Client: The target is a GCN5-related N-acetyltransferase from Bacillales: MINFSPSFITDEHVTDDIVAFQAREADTEDVLSLLIQTAEWFKRNGSTQWSGLLQGEDSHNTQDAIVRGHVYGFRSRRHSDPLAGMVMLLPQPSAWDRELWGEEGHDGAVYLHRLAISRAFSGLQLGEHMMKWAERGIRFPGQDRIRLDCIRSNPFLNNFYQRMGYTYIGESYIAALATGFSKFEKLL

My starting minibinder is: MTEEQRKRLRYMRNVVLWAQDLGMVDIDDPETMRLLDRFRAAMRASETASDGEQAVADVEAAFNAFMAHIIPKNQRRLAREEAQQ

Predicted structure:
């Protein structure tokens, strides 16, 4: 009990066909498979994003997050395989989040990472539906907002979060990476 | 090995993992992978090192060489993508 977050899902409904669930250790293969398939898709499309996953490295430690109950999966009501998507929701900041947001001011924030959608479900605006679900279908104790980030030079992600109603909070520059990141927040 | 030395090693490892996640690491570039493997080897050696100061210095040298290689490549890529938008 102390090591695994109980479910705070208040509504599993995402769309008429898609439901959300809290991933358990039994779901680890399905979750990692989706993440690796996403990294492989990036590679086929000329991007080196998430390439560490193709090398067995994971900056977000997804297996630990599953054990702690912080990974959420999405499945079709009609077909349990494959996973339609996943997201990581952290009720406490990761090392990455502390680098971007600082050491203070995290109370009430949930950090959203690893939004991934199966290629079998592409074209259904599932990313938008999953984001709306994260805002309405789950509620952590004391939560009053969602935080996320993207590289500052990615206009599609920056525009997407603004269309989803996220407020631009500012940029954090990570000197070791020589790159800036846009920070976004939505009060719930 | 001191706690400060351990924190420094963890930070460098995190930065490299983040770079891989953010698409800064081209796994099809042999020089990138050679430098990354050098960093990984230095990190492994640090786990059993008797001289913590030398272990951190060795990891830092590998880290700096790796980052010096990938940062300019990544900055050029980002600038090109920005200009095409």
């Amino acid at each position: 009990m102390i090591n695994f977050s109980p479910s705070f899902i208040t509504d599993e409904h995402v769309t008429d066909d898609i439901v959300a669930f809290q991933a358990r250790e039994a779901d680890t293969e399905d979750v990692l498979s989706l993440l690796i398939q996403t990294a492989e898709w990036f590679k086929r499309n000329g991007s080196t994003q998430w390439s560490g996953l193709l090398q067995g490295e994971d900056s977000h430690n997804t297996q630990d997050a599953i054990v702690r109950g912080h990974v959420y999966g999405f499945r079709s009501r009609r077909h349990s395989d494959p996973l339609a998507g996943m997201v990581m929701l952290l009720p406490q900041p990761s090392a990455w989040d502390r680098e971007l947001w600082g050491e203070e001011g995290h109370d009430g924030a949930v950090y959203l990472h690893r939004l991934a959608i199966s290629r079998a479900f592409s074209g259904l605006q599932l990313g938008e539906h999953m984001m709306k679900w994260a805002e309405r279908g789950i509620r952590f104790p004391g939560q009053d907002r969602i935080r996320l980030d993207c590289i500052r030079s990615n206009p599609f992600l920056n525009n997407f979060y603004q269309r989803m109603g996220y407020t631009y909070i500012g940029e954090s520059y990570i000197a070791a990476l020589a790159t800036g990141f846009s920070k976004f927040e939505k009060l719930l | 090995m001191t706690e400060e030395q351990r924190k420094r090693l963890r930070y460098m490892r995190n930065v490299v993992l983040w770079a891989q996640d953010l698409g800064m690491v081209d796994i099809d570039d042999p020089e990138t992978m050679r430098l990354l493997d050098r960093f990984r080897a230095a990190m492994r050696a640090s786990e059993t090192a008797s001289d913590g100061e030398q272990a951190v210095a060795d990891v830092e040298a590998a880290f700096n060489a790796f980052m010096a290689h990938i940062i300019p490549k990544n900055q050029r890529r980002l600038a090109r993508e920005e200009a095409q938008q």

Consultant: All structures and binding effects here are computed estimates that experiments would need to confirm.

Client: In the model, does D28W tighten or loosen the complex?

Consultant: It tightens the modelled complex. This binder loop residue trades a salt bridge with target K43 for packing against K43, G46 and T48, while binder V25 gains a backbone hydrogen bond to target T48. The broad ring probably offers more than an exposed charge pair. This variant becomes the parent.

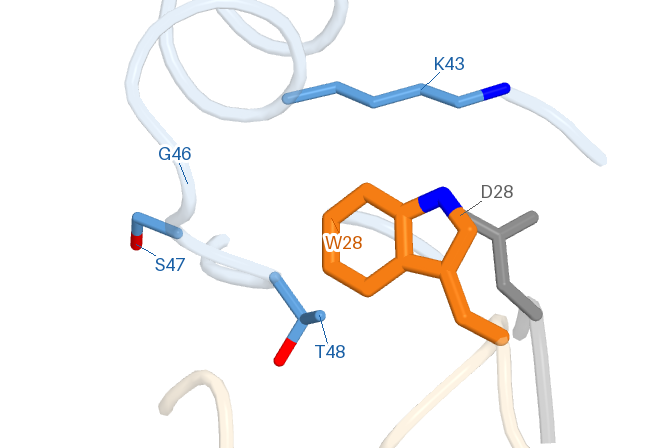
D28W beside target K43, G46 and T48, with the old side chain gray, the new one orange and target residues blue. Only one of the repeated predictions is pictured each time, with dashes for its possible hydrogen bonds; the text goes by what most predictions agree on, which may be fewer bonds.

Client: Would Y11K+Q20S+Q75W bind better or worse than the parent?

Consultant: Far worse, by prediction, with no reliable placement on the target. In the parent's first helix, Y11 rests on target A176, and Q20 meets target W50, S51 and G52. Binder Q75, in the third helix, only grazes target A178. No single mutation can be blamed.

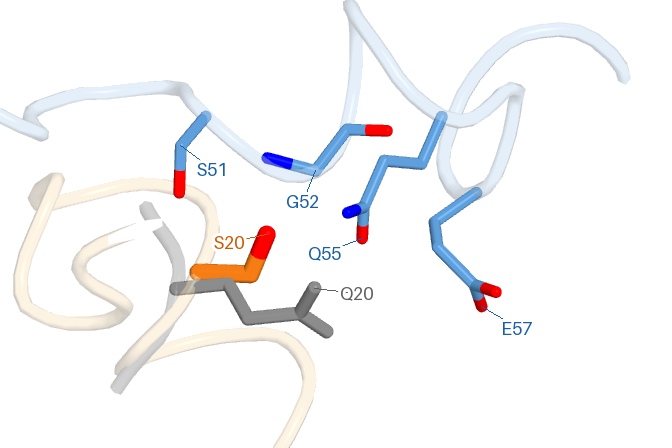
Q20S superimposed on the parent, near target S51, G52, Q55 and E57.

Client: Is binding preserved, improved or reduced following W18H+Q20M+M43Q?

Consultant: Predicted binding improves, making this the new parent. The smaller H18 keeps target W96, leaves A95 and E99, and reaches S59. M20 retains target G52 and the backbone bond to W50, but drops the one to S51. Binder position 43, in the second helix, makes no lasting contact either way. Binder L22 also gains target I151, so the first helix may sit better, though the credit cannot be divided.

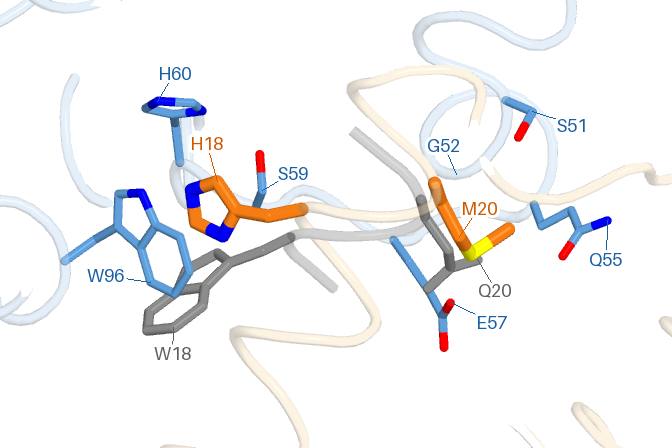
Q20M and W18H with target S51, G52, S59 and W96.

Client: Does N14M+I27N+W28I make the binder stick better?

Consultant: No, predicted binding is much worse, and the binder docks differently. Its position 14 moves from target W96 to W41, F42, N45 and S47. In the binder loop, position 27 loses target S51, and position 28 loses K43 and T48. Shrinking the tryptophan may contribute, but the mutations come together.

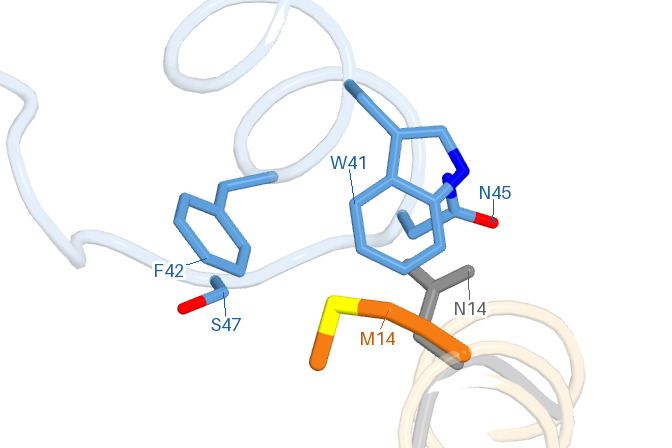
N14M with the parent superimposed, beside target W41, F42, N45 and S47.

Client: Is binding impaired by M67L?

Consultant: No, it is predicted to stay about the same. This third-helix residue shifts from target L177 to neighboring A176, suggesting that either hydrophobic side chain serves. The parent keeps methionine.

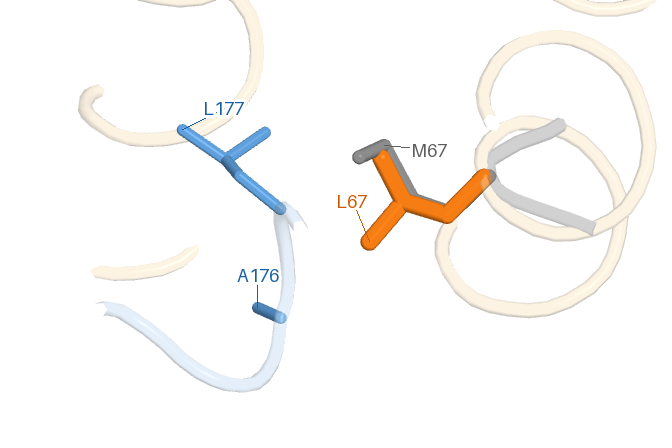
M67L beside target A176 and L177.

Client: Is H18F+D21I+I71F bad news for binding?

Consultant: Yes, predicted binding suffers badly, and no trustworthy pose emerges. In the parent, D21 on the first helix hydrogen-bonds to target S59 and forms a salt bridge with R114, neither possible for an isoleucine side chain. The phenylalanines might also crowd target S59 and W96 at binder position 18, or L177 and A178 at position 71. The causes remain entangled.

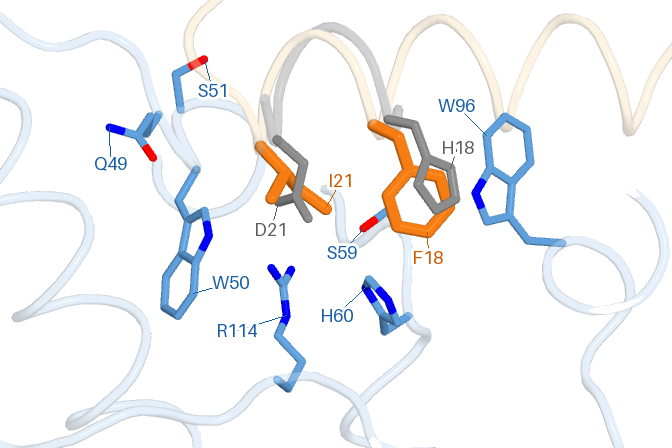
D21I and H18F superimposed on the parent, near target W50, S59, W96 and R114.

Client: Does Y11N tighten or loosen the modelled complex?

Consultant: It loosens it. Binder Y11 now lies against target E99, whereas asparagine finds no stable partner. Binder M67 also loses target L177. The ring's reach seems to help seat this end of the first helix.

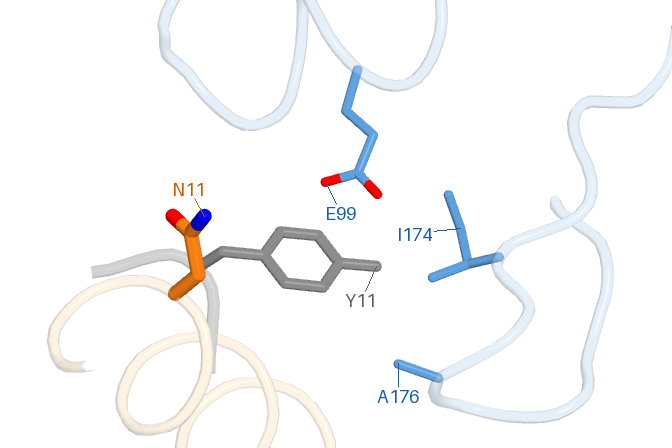
Y11N near target E99, I174 and A176.

Client: Would L22F+G23N+V25I do better or worse than the parent?

Consultant: Much worse, the model says. F22 adds target W96 to its contacts with I151 and F181. In the binder loop, N23 hydrogen-bonds to target S47 and T48, while I25 replaces a backbone bond to T48 with packing. Binder R40 packs against target Q55, but Y11 loses target E99, H18 loses S59, and D21 loses its backbone bond to W50. The added bulk may push the first helix out of place.

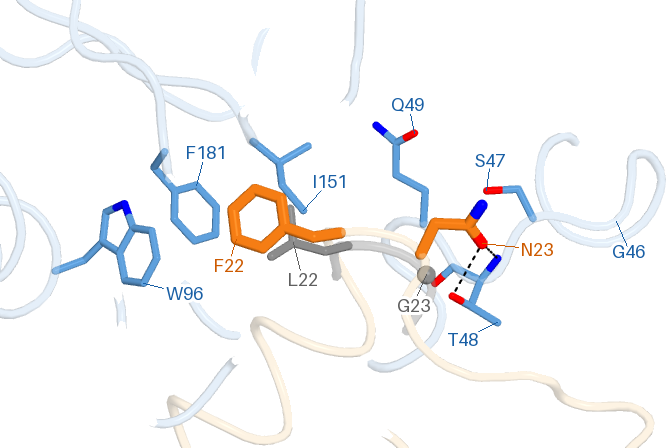
L22F and G23N with target S47, T48, W96, I151 and F181.

Client: Does G23I preserve, improve or reduce binding?

Consultant: It sharply reduces predicted binding, leaving no dependable pose. Binder G23 sits just past the first helix and hydrogen-bonds through its backbone to target T48. A branched side chain may not fit, or may resist the turn that glycine allows.

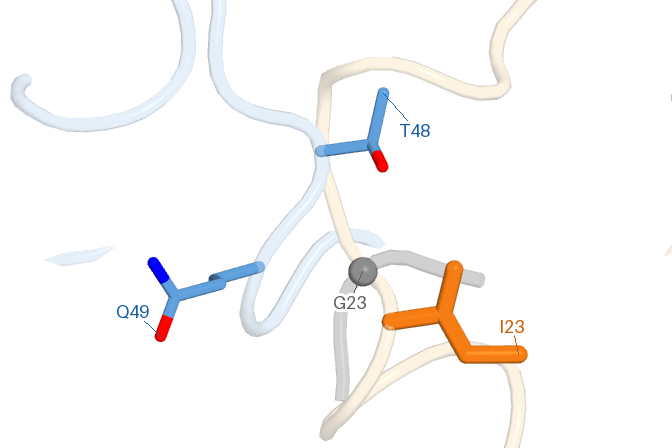
G23I superimposed on the parent, beside target T48 and Q49.

Client: Would D21E+M67Q+L78E help the binder stick?

Consultant: No, predicted binding is worse. E21 keeps target W50, S59 and R114 and adds a hydrogen bond to H60. Q67 exchanges packing on target L177 for a hydrogen bond to the A176 backbone. Position 78, in the third helix, still only brushes target S153. Lost hydrophobic packing could matter, but the contacts do not settle the cause.

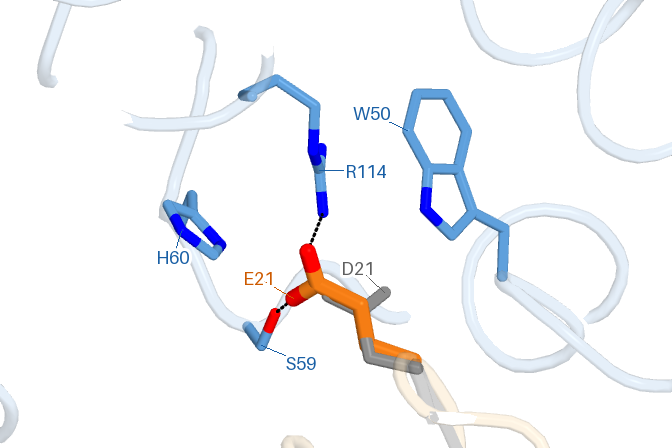
D21E with target W50, S59, H60 and R114.

Client: Does W28E impair binding?

Consultant: Yes, severely in the prediction. Glutamate restores a salt bridge to target K43, but the ring's packing disappears, as does binder V25's bond to target T48. Binder R13 gains a salt bridge with target E57, and binder M20 bonds to target S51, without compensating. As with aspartate, charge seems a poor substitute for the ring.

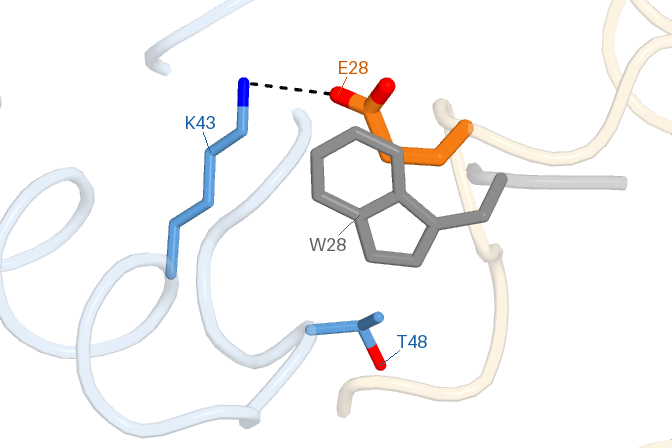
W28E beside target K43 and T48.

Client: Is L22A+G23K+F63M bad news?

Consultant: Yes, predicted binding falls steeply, with no convincing docked arrangement. Alanine is probably too short to replace binder L22 against target I151 and F181, and lysine removes the glycine beside target T48. Binder F63, in the third helix, hardly meets target A176. Their separate effects are unresolved.

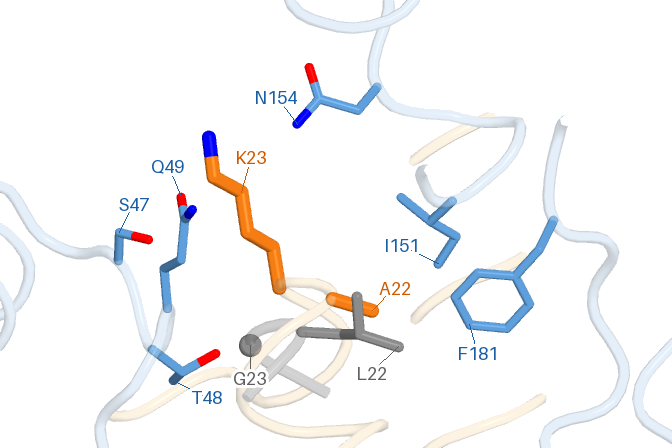
L22A and G23K superimposed on the parent, near target T48, I151 and F181.

Client: In the model, does M20F tighten or loosen the complex?

Consultant: It loosens the modelled complex. Phenylalanine keeps target W50 and G52 and adds S51 and E57, while binder H18 gains a hydrogen bond to target W96. However, binder V25 and R40 lose their hydrogen bonds to target T48 and Q55, respectively. The rigid ring may disturb neighbors that flexible methionine accommodates.

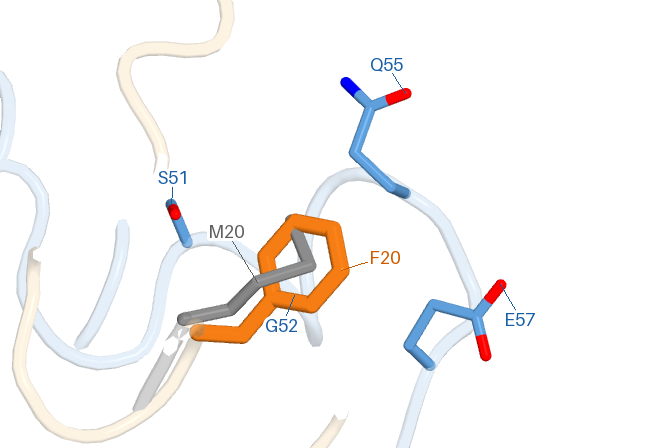
M20F among target S51, G52, Q55 and E57.

Client: Would G23S bind better or worse than the parent?

Consultant: Far worse, by prediction, again without a reliable pose. Even a small side chain fares poorly beside target T48, which suggests that the loop needs glycine's backbone freedom or its close approach.

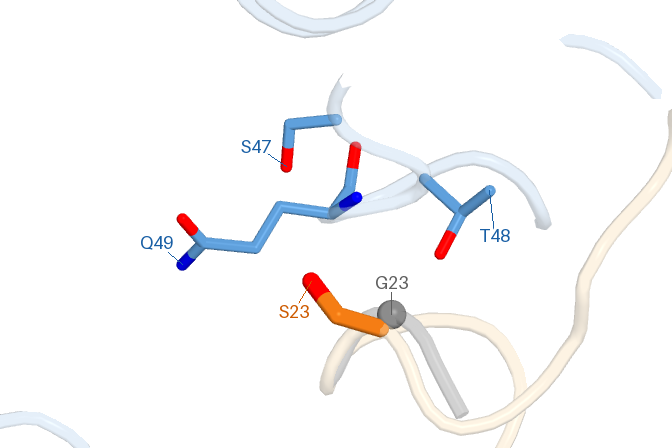
G23S superimposed on the parent, near target S47, T48 and Q49.

Client: Is binding preserved, improved or reduced with D21T?

Consultant: Predicted binding is greatly reduced. Threonine keeps the backbone bond to target W50 but loses the packing there, the S59 hydrogen bond and the R114 salt bridge. Binder M20 gains contacts with target S51 and Q55, while binder Y11 loses target E99. The carboxylate appears to be an anchor that a neutral hydroxyl cannot replace.

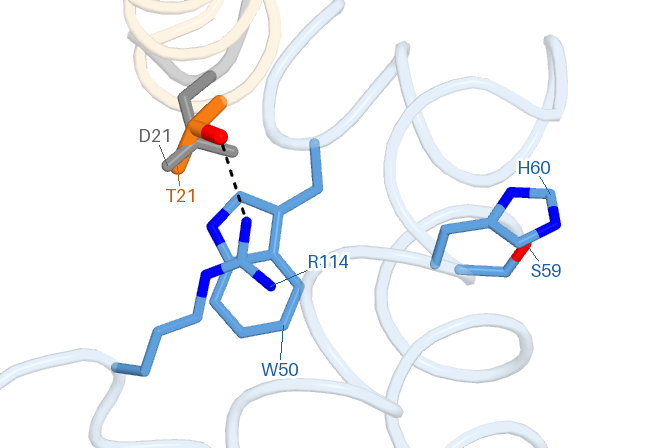
D21T with target W50, S59, H60 and R114.

Client: Which design comes out best overall?

Consultant: The one carrying D28W+W18H+Q20M+M43Q, with a confidently modelled interface and far better predicted binding than the start: MTEEQRKRLRYMRNVVLHAMDLGMVDIWDPETMRLLDRFRAAQRASETASDGEQAVADVEAAFNAFMAHIIPKNQRRLAREEAQQ

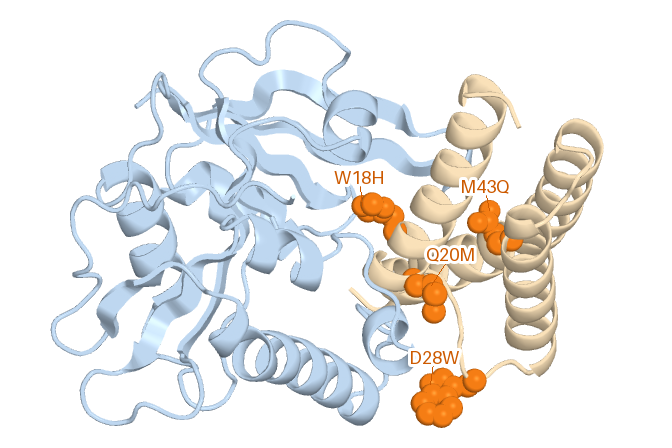
The whole final complex, with the target pale blue, the binder pale orange and side chains that differ from the start as orange spheres.

Client: What does this target want from a binder?

Consultant: The predictions favor an interface carried by the binder's first helix and following loop: aspartate at 21 facing target R114 and S59, glycine at 23 beside target T48, and tryptophan at 28 against target K43 and T48. Tyrosine suits position 11, by target E99, and methionine beats phenylalanine at 20. Methionine or leucine serves at 67, near target A176 and L177. Histidine at 18, by target W96, and leucine at 22, on target I151 and F181, belong to the best design but are never tested alone.

The predictions argue against replacing G23, removing the charge at 21, putting an acid at 28, or adding contacts at the cost of the binder's backbone bonds to target T48 and W50.